Biochemist: What surface does this antibody Fv cover?

Structural biologist: A largely helical face of a ROXA-like winged helix domain-containing protein from a Pseudomonadota bacterium. Exposed hydrophobic side chains lie among acidic and polar ones, with the target's N-terminal segment alongside. The structures and outcomes here all come from computational predictions judged at the interface, not from measurements.

Biochemist: The target sequence is MLAEAGVLNRHPASRFAFAKNSENTLLFIDGEDYEVGAEFAKALCRQRQIDLDALIEIADDDELQFIIELYNQGKIYFES

The starting Fv is VH: QVQLVQSGAEVKKPGASVKVSCKASGYLNKLEVIHWVRQAPGQGLEYMGWILPSRGLKNYAQKFQGRVTMTRDTSISTVYMEVRRLRSDDTAVYYCATLGFNFAVWGQGTLVTVSS VL: DIVMTQSPSSLSASVGDRVTITCRASQNINNNVHWYQHEPGKAPKLLIYAASNLAGGVTSRFSGSGSGTDFTLTISTLQPEDFATYYCLQNYTTLFTFGGGTKVDIK

A model of the two together, with the target as the first chain:
């Protein structure tokens, strides 16, 4: 394993929110929506600083790929 | 600081396969992927795909689907990229790179020559 | 995959010239474009990130502009060390795509 757990931060200029409809959870980031799991949305949106180990543990492969997209776009980051 | 060290140059015949290693020294967070990029002689940079070492998640560019396999060995902090059914146009320098969208850290490159 | 169409593919210029290079994305990628300088025998070097931000340690002769689908890299006053190949890269998706490159040669 190349890395240890860290604390992720949401970029302050990005807007994160989520909402439930019937059986689904929609995650909203900067005006775009995504269907994700409820626990994933809550973990990502609950606080600005995100526990990486907790997030990775609950994310399925699609959600993990989505986190990687956010990281690559600079919408989440590690403190140096 | 993170450094990436790749395996040495290889000469292969058409139809063979090649497996290039990329060893990371230093710290990488659990979200950091290792990207693979190649450059054929006289050609531009070509993105091949990525692997997430922490969990083994991977994605390959459409051109390489079915011919490329990326794997990891976390015990030695190493990822591998294998190209199968090599053709002469696979001759290139293959690079691994990391640290987000910046590609801030690159391996030294591995020349793979495919010749009959 | 998102296609990045870069132009021109090559150009010849003199020291002191202003050079402009463009990339066009096959879809809206917001500002998720980055510019790299590549010299033979070396790893690529980041110049501009997120369309317009100068990377650390990069001379202010380089600037970037654009959003959506059309992006531009400008070198204001070409120097001898700037003769290289330049690439745009999109990271709007997890599968990055490079432009075809622009080789800047001495006239």
């Amino acid at each position: 394993m190349l890395a240890e757990a860290g604390v992720l931060n949401r970029h302050p200029a990005s807007r994160f929110a989520f909402a439930k409809n019937s059986e689904n959870t929609l995650l909203f980031i900067d005006g775009e929506d995504y269907e994700v799991g409820a626990e994933f949305a809550k973990a990502l949106c609950r606080q600005r600083q995100i526990d990486l180990d907790a997030l990775i543990e609950i994310a399925d492969d699609d959600e993990l790929q989505f986190i990687i997209e956010l990281y690559n776009q600079g919408k989440i980051y590690f403190e140096s | 600081q993170v450094q990436l060290v790749q395996s040495g140059a290889e000469v292969k015949k058409p139809g063979a396969s090649v497996k290039v290693s990329c060893k990371a020294s230093g710290y990488l967070n659990k979200l950091e992927v290792i990207h693979w990029v190649r450059q054929a002689p006289g050609q531009g940079l070509e993105y091949m795909g990525w692997i997430l070492p922490s969990r083994g998640l991977k994605n390959y560019a459409q051109k390489f689907q079915g011919r490329v396999t990326m794997t990891r060995d976390t015990s030695i902090s190493t990822v591998y990229m294998e190209v199968r059914r090599l053709r002469s146009d696979d001759t290139a320098v293959y690079y691994c790179a990391t640290l987000g969208f910046n590609f801030a850290v690159w391996g030294q490159g591995t020349l793979v020559t495919v010749s009959s | 995959d998102i296609v990045m169409t870069q132009s021109p593919s090559s150009l010849s210029a003199s020291v002191g010239d202003r050079v402009t290079i463009t990339c066009r994305a096959s879809q809206n990628i917001n500002n998720n474009v980055h510019w790299y300088q590549h010299e033979p025998g070396k790893a690529p070097k980041l110049l501009i990130y997120a369309a317009s931000n100068l990377a650390g340690g990069v001379t202010s002769r380089f600037s970037g502009s654009g959003s959506g689908t059309d992006f531009t890299l400008t070198i204001s006053t070409l120097q001898p060390e700037d003769f290289a190949t330049y690439y745009c890269l999109q990271n709007y998706t997890t599968l990055f795509t490079f432009g075809g490159g622009t080789k800047v040669d001495i006239k």

Numbering runs sequentially along each chain, without an antibody scheme. Each trial builds on the best design so far, the baseline. What does heavy-chain L31I do?

Structural biologist: It ranks about the same, so the baseline stands. In CDR-H1, leucine rests against target L8, L52, I56 and I67. Isoleucine keeps L52 and I67 and trades the others for Y71 and F78, suggesting that either shape suits this hydrophobic patch. Heavy-chain N59 and light-chain T94 lose their hydrogen bonds to target Q65.

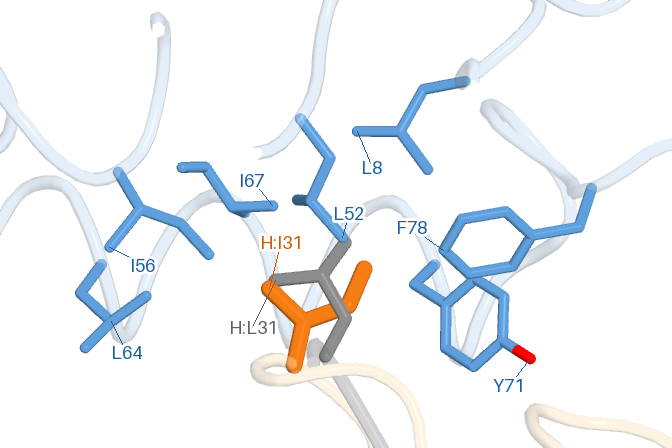
Heavy-chain L31I near target L52, I67, Y71 and F78, with the old side chain gray, the new one orange and target residues blue. Here and below, any dashes link polar atoms that lie close in one sampled model; only those that persist from model to model count as bonds in the text.

Biochemist: What about heavy-chain K30R with E32P?

Structural biologist: The predicted effect is negative, and no reliable pose emerges. K30 normally lies across target L52 and I56 and forms a salt bridge with D53, while heavy-chain E32 hydrogen-bonds to target Y71. Arginine preserves the charge, but proline cannot replace that hydrogen bond and may distort CDR-H1. Either substitution could be responsible.

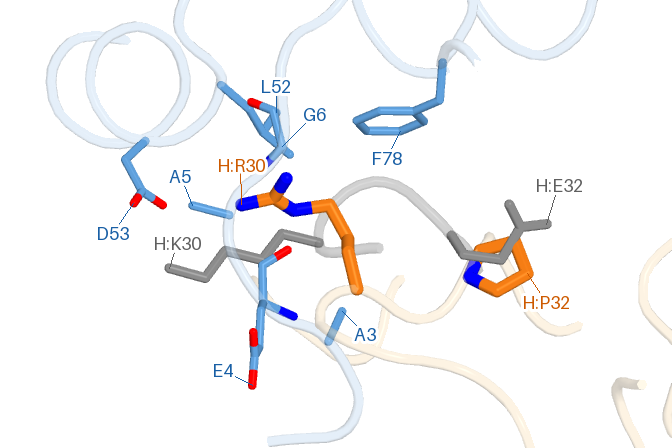
Heavy-chain K30R and E32P overlaid on the baseline pose near target L52 and D53.

Biochemist: And heavy-chain L57F with F101I?

Structural biologist: The ranking is essentially unchanged, and neither is kept. At position 57 in CDR-H2, phenylalanine meets target D61, L64 and Q65, just as leucine does, so there seems to be room for a ring. At 101 in CDR-H3, isoleucine exchanges contact with target N72 for G74.

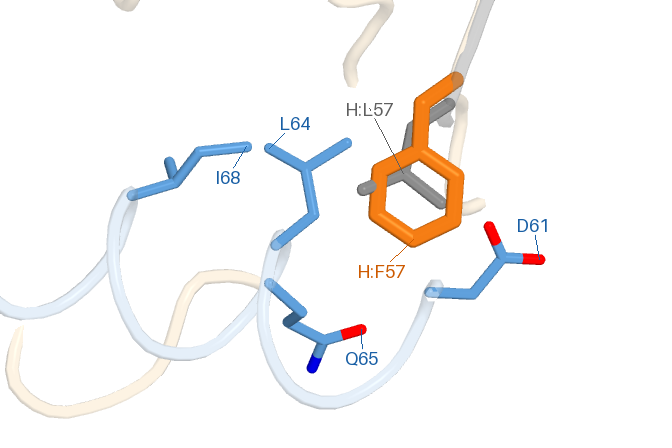
Heavy-chain L57F beside target D61, L64 and Q65.

Biochemist: Suppose heavy-chain L31I and L57A join light-chain T93D?

Structural biologist: That is predicted to diminish binding, and the pose becomes uncertain. L31I is neutral alone, which casts suspicion on the others. Alanine would cover less of target L64, and aspartate in CDR-L3 puts negative charge where threonine grazes target E69.

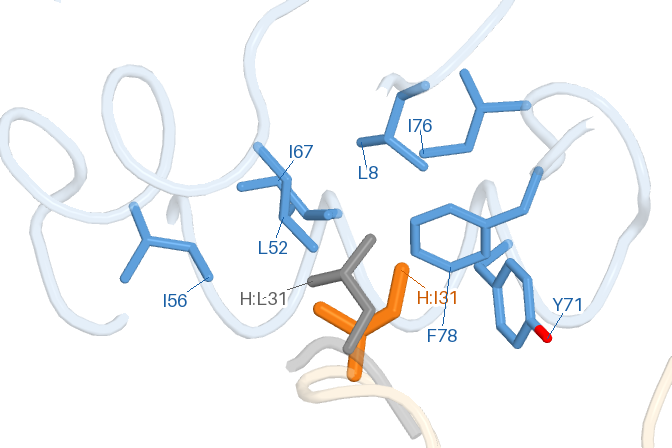
Heavy-chain L31I among target L52, I56, I67 and F78.

Biochemist: How does heavy-chain K30P with L57R fare?

Structural biologist: It ranks lower, without a dependable pose. Proline gives up the salt bridge to target D53. Arginine might seem suited to target D61, but it also brings charge to the spot where leucine covers target L64.

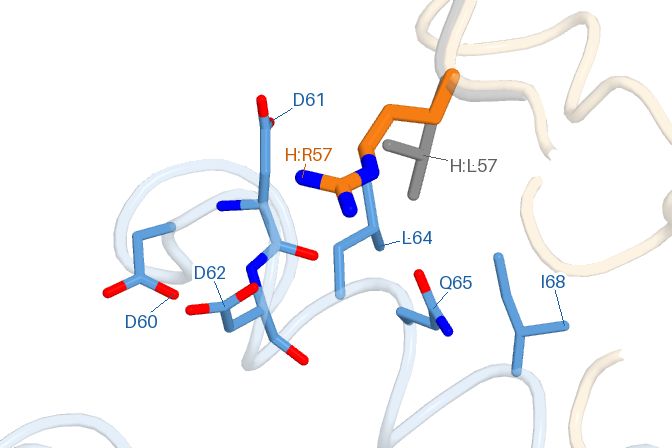
Heavy-chain L57R overlaid on the baseline pose near target D61, L64 and Q65.

Biochemist: What happens with heavy-chain F101N?

Structural biologist: The predicted effect is positive, and this becomes the baseline. Phenylalanine contacts target N72, whereas asparagine reaches both N72 and G74. Isoleucine also reaches G74 in its trial with L57F, without a gain, so I infer that a small polar amide suits this polar helix end better than a hydrophobic group.

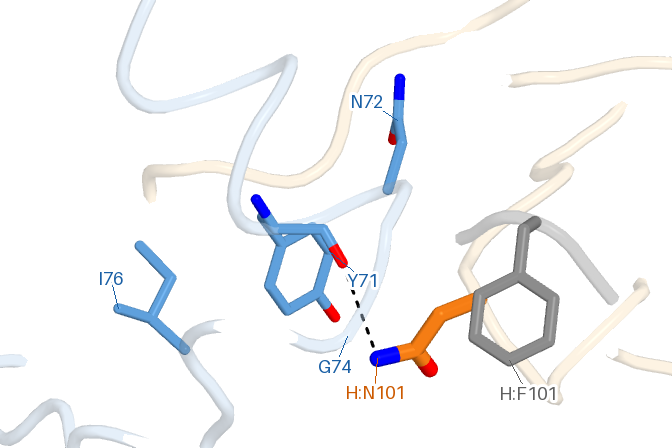
Heavy-chain F101N beside target Y71, N72 and G74.

Biochemist: And heavy-chain V33S?

Structural biologist: It makes no clear difference to the ranking, so valine stays. Valine in CDR-H1 sits against target I68, which serine only brushes. Heavy-chain W50 also covers I68, perhaps making that loss affordable.

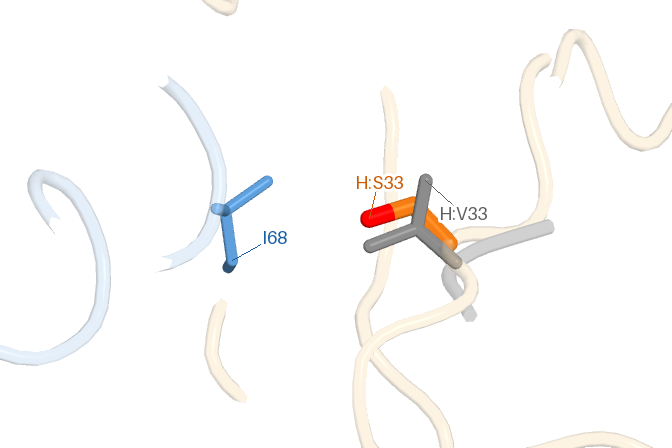
Heavy-chain V33S next to target I68.

Biochemist: What about heavy-chain N29I, L31F and W50I together?

Structural biologist: They rank far lower, and the model cannot place the Fv with confidence. In the baseline, N29 hydrogen-bonds to target Y71 and touches F78, L31 occupies the hydrophobic patch, and W50 covers target Q65 and I68. Removing a polar group, enlarging the residue in the patch and losing the broad indole could each disturb the fit.

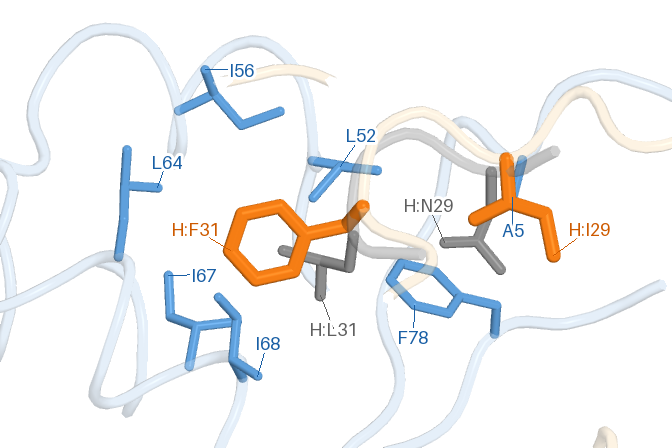
Heavy-chain L31F and N29I near target L52, I56, I67 and F78.

Biochemist: How about heavy-chain G26K, K30S and L31S?

Structural biologist: The predicted effect is strongly negative, with no trustworthy pose. G26 has no consistent target contact, though lysine could alter the loop. The serines probably matter more, since they can supply neither K30's salt bridge to target D53 nor L31's hydrophobic bulk.

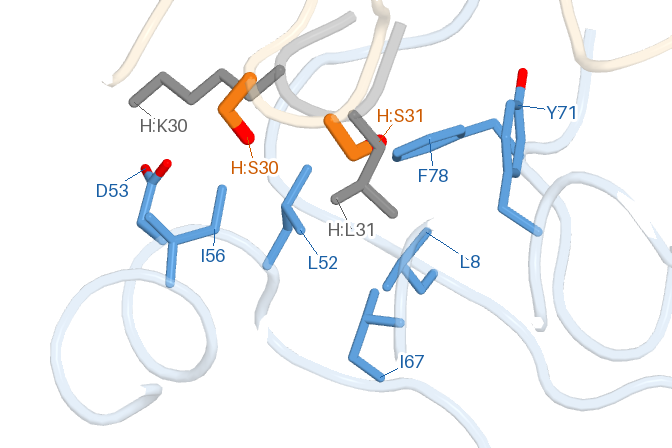
Heavy-chain L31S and K30S overlaid on the baseline pose near target L52, D53 and I56.

Biochemist: What do heavy-chain L28P, L57I and F103Y do?

Structural biologist: They are predicted to boost binding, and all carry forward. Position 28 has no persistent contact before or after, though proline may stiffen CDR-H1. I57 retains target D61, L64 and Q65. In CDR-H3, Y103 now skims target Y71, which heavy-chain N101 also picks up. Meanwhile, heavy-chain L52 loses its packing on target L64, and light-chain T94 its hydrogen bond to target Q65. These mixed changes don't reveal which substitution helps.

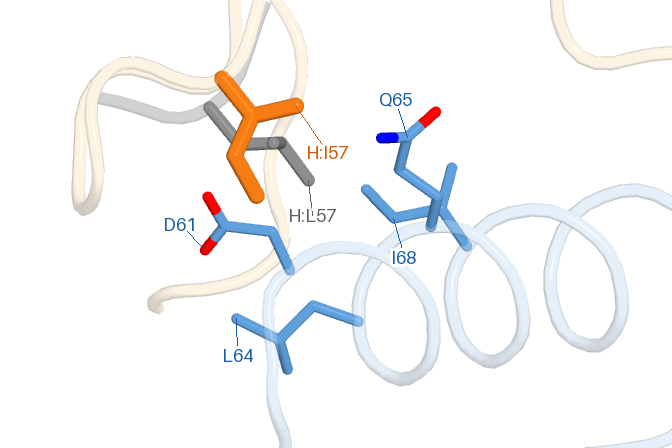
Heavy-chain L57I against target D61, L64 and Q65.

Biochemist: And heavy-chain S54V with light-chain L95M?

Structural biologist: The pair ranks higher and joins the baseline. Serine in CDR-H2 makes no lasting contact, but valine settles against target I56. Position 95 in CDR-L3 has no stable contact either way, so the added hydrophobic packing is a plausible, unisolated cause. Heavy-chain K30 also gains target A5, while heavy-chain L31 loses target I67 and light-chain N91 loses a hydrogen bond to the target N72 backbone.

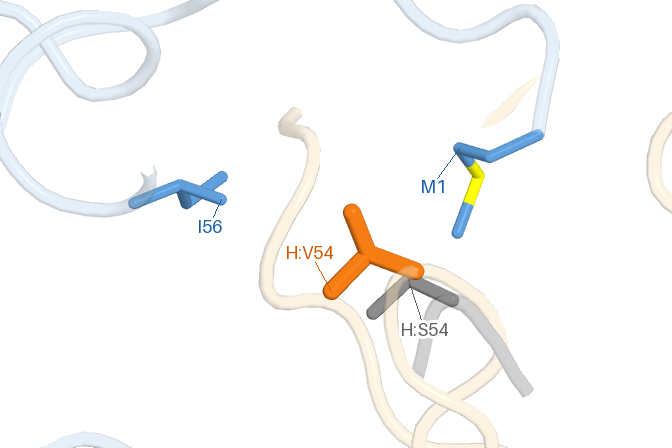
Heavy-chain S54V near target M1 and I56.

Biochemist: What follows from heavy-chain L52R, I57V and N59D?

Structural biologist: This CDR-H2 combination is predicted to diminish binding sharply, leaving the pose unresolved. Arginine introduces charge where leucine lightly touches target L64 and I68. Valine shortens a side chain resting on target D61 and L64, and aspartate adds negative charge near target Q65, on an already acidic helix. Any of these might contribute.

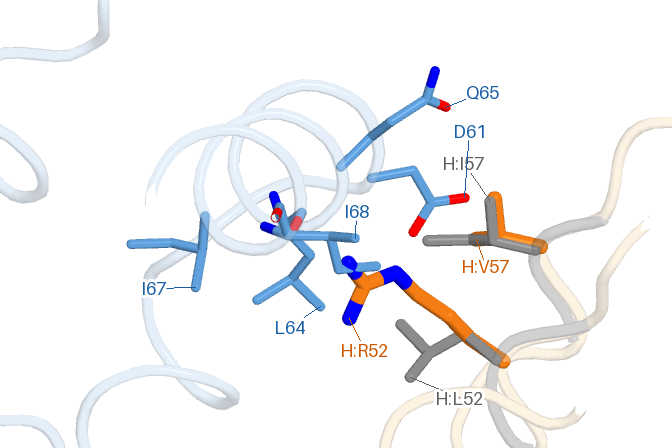
Heavy-chain L52R and I57V overlaid on the baseline pose near target D61, L64 and I68.

Biochemist: What about heavy-chain Y27L with light-chain N30S and N32S?

Structural biologist: The predicted effect is positive, and all are kept. Tyrosine in CDR-H1 contacts target A3, while leucine meets the hydrophobic M1 instead. Heavy-chain K30 gains a backbone hydrogen bond with target E4, and heavy-chain framework S77 bonds to the target L2 backbone. In CDR-L1, position 30 remains without steady contact, and N32S trades a hydrogen bond to the target N72 backbone for glancing contact with N72 and Q73. A better seat for the target's N-terminus may explain the gain, though the substitutions aren't tested separately.

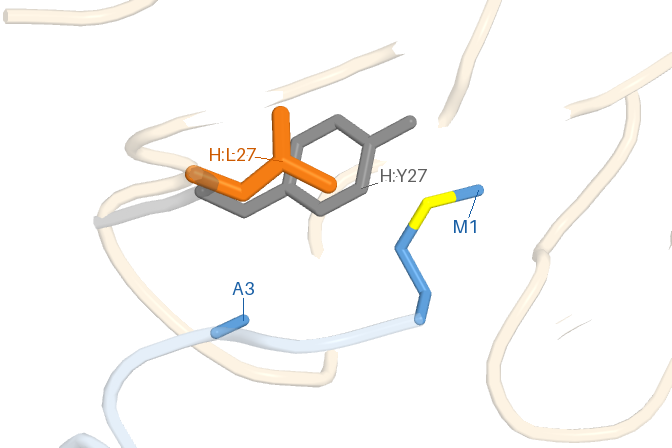
Heavy-chain Y27L beside target M1 and A3.

Biochemist: And heavy-chain N29V and L31H with light-chain N91Q?

Structural biologist: That ranks much lower and yields no convincing pose. Heavy-chain N29 and L31 both lie against target L52 and F78, where a polar histidine may fit poorly. In CDR-L3, N91 touches target N72 and hydrogen-bonds to it through its own backbone, an arrangement the longer glutamine might upset.

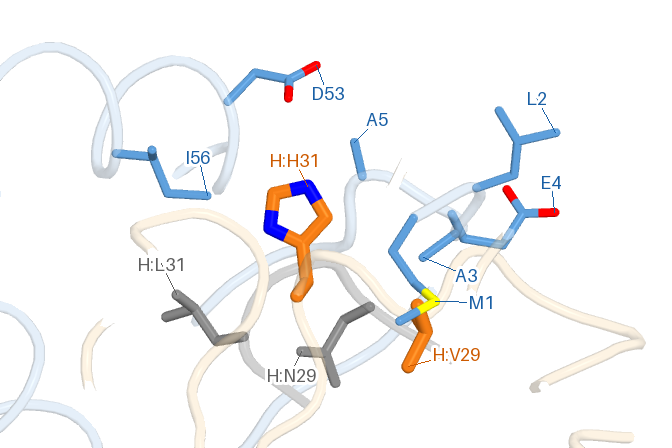
Heavy-chain L31H and N29V overlaid on the baseline pose near target A5, D53 and I56.

Biochemist: How does heavy-chain N29W with P53G turn out?

Structural biologist: It is predicted to diminish binding. Tryptophan keeps target F78 and swaps L52 for L8 and Y71, and light-chain F96 gains target N72. However, glycine in CDR-H2 loses proline's contact with target M1, and heavy-chain K30 loses its packing on target A5 and its backbone bonds with E4 and A5. Loosening the N-terminal segment seems to outweigh the new packing.

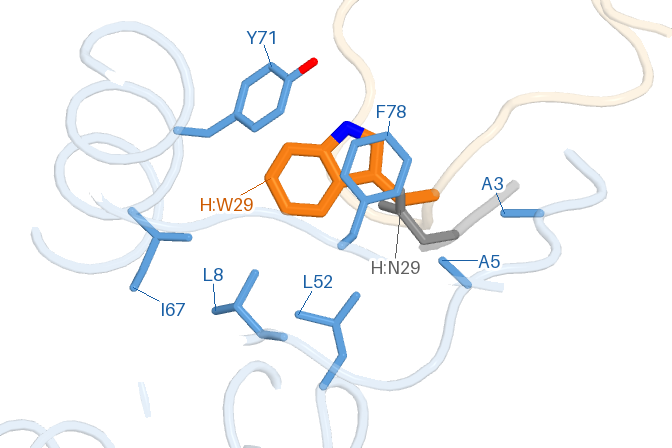
Heavy-chain N29W among target L8, L52, Y71 and F78.

Biochemist: What about heavy-chain N29P, L31M and G100F?

Structural biologist: They rank lower. Methionine keeps target L52 and I56 and exchanges F78 for L64 and I67. Phenylalanine in CDR-H3 presses on target Y71, which glycine only grazes, and light-chain F96 gains target N72. But proline leaves target L52 and F78 and merely brushes A3. Heavy-chain L27 loses target M1, and heavy-chain K30's backbone bonds with target E4 and A5 vanish, again suggesting that the N-terminal grip matters.

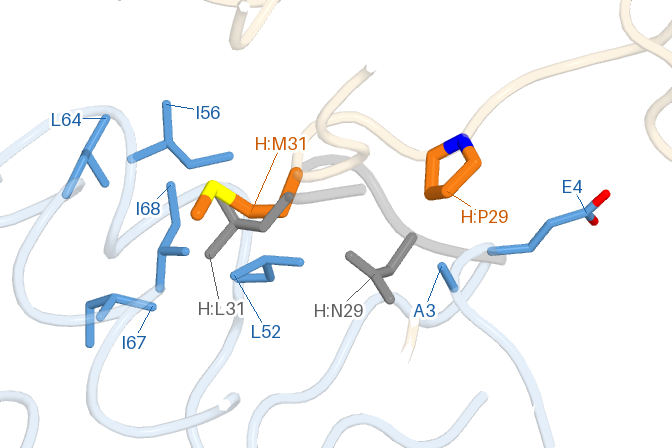
Heavy-chain L31M and N29P near target A3, L52, I56 and I67.

Biochemist: And heavy-chain P53D with light-chain T94Y?

Structural biologist: The predicted effect is strongly negative, and no credible pose is found. Aspartate puts a charge where proline meets target M1. Tyrosine in CDR-L3 may be too bulky for threonine's place against target I68 and E69.

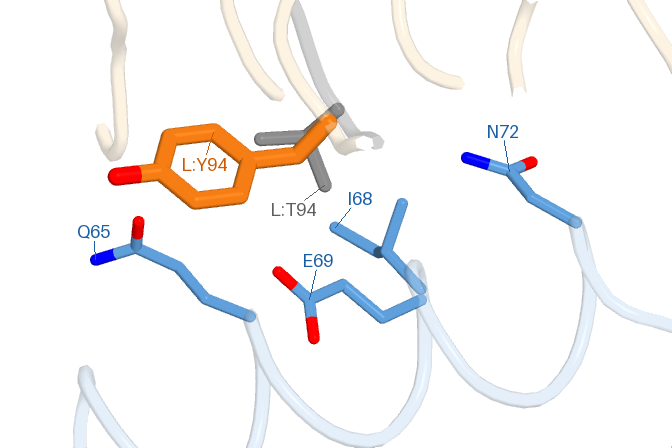
Light-chain T94Y overlaid on the baseline pose near target I68 and E69.

Biochemist: Which design comes out best overall?

Structural biologist: The one carrying heavy-chain Y27L, L28P, S54V, L57I, F101N and F103Y, with light-chain N30S, N32S and L95M. It ranks far higher than the start, and its interface is confidently predicted.

Its sequence is VH: QVQLVQSGAEVKKPGASVKVSCKASGLPNKLEVIHWVRQAPGQGLEYMGWILPVRGIKNYAQKFQGRVTMTRDTSISTVYMEVRRLRSDDTAVYYCATLGNNYAVWGQGTLVTVSS VL: DIVMTQSPSSLSASVGDRVTITCRASQNISNSVHWYQHEPGKAPKLLIYAASNLAGGVTSRFSGSGSGTDFTLTISTLQPEDFATYYCLQNYTTMFTFGGGTKVDIK

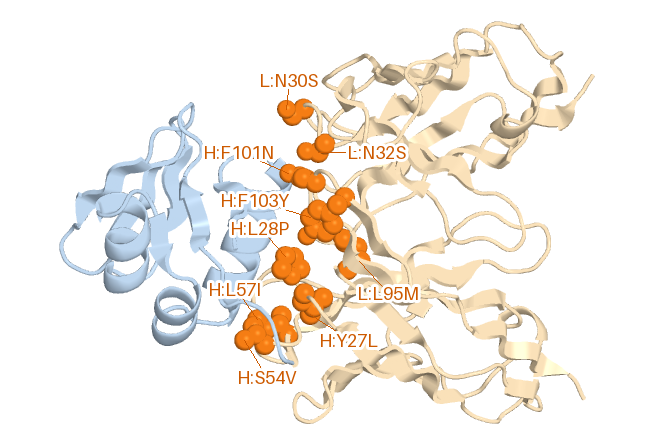
The final complex, with the target pale blue, the binder pale orange and side chains that differ from the start shown as orange spheres.

Biochemist: So what does this target want from a binder?

Structural biologist: The predictions favor aliphatic side chains at heavy-chain 31 and 54 over the target's hydrophobic patch around L52 and I56. They favor a hydrophobe of about leucine's size at heavy-chain 57 on target L64, with heavy-chain W50 covering target I68. Positive charges at heavy-chain K30 and R55 pair with target D53 and D61.

At one edge, the target's N-terminal segment is held by heavy-chain L27 and P53 against M1, and by hydrogen bonds from heavy-chain K30, T74 and S77 to its backbone. At the other, a small amide at heavy-chain 101 meets target Y71 and N72, while the backbones of light-chain N91 and Y92 bond to target N72 and Q73.

The predictions disfavor combinations that replace heavy-chain N29, K30 or P53, make heavy-chain 31 polar, shrink or charge heavy-chain 57, or enlarge light-chain T94. Those warnings come from grouped substitutions, so each remains tentative. Extra packing appears not to pay when it comes with a looser hold on the target's N-terminus.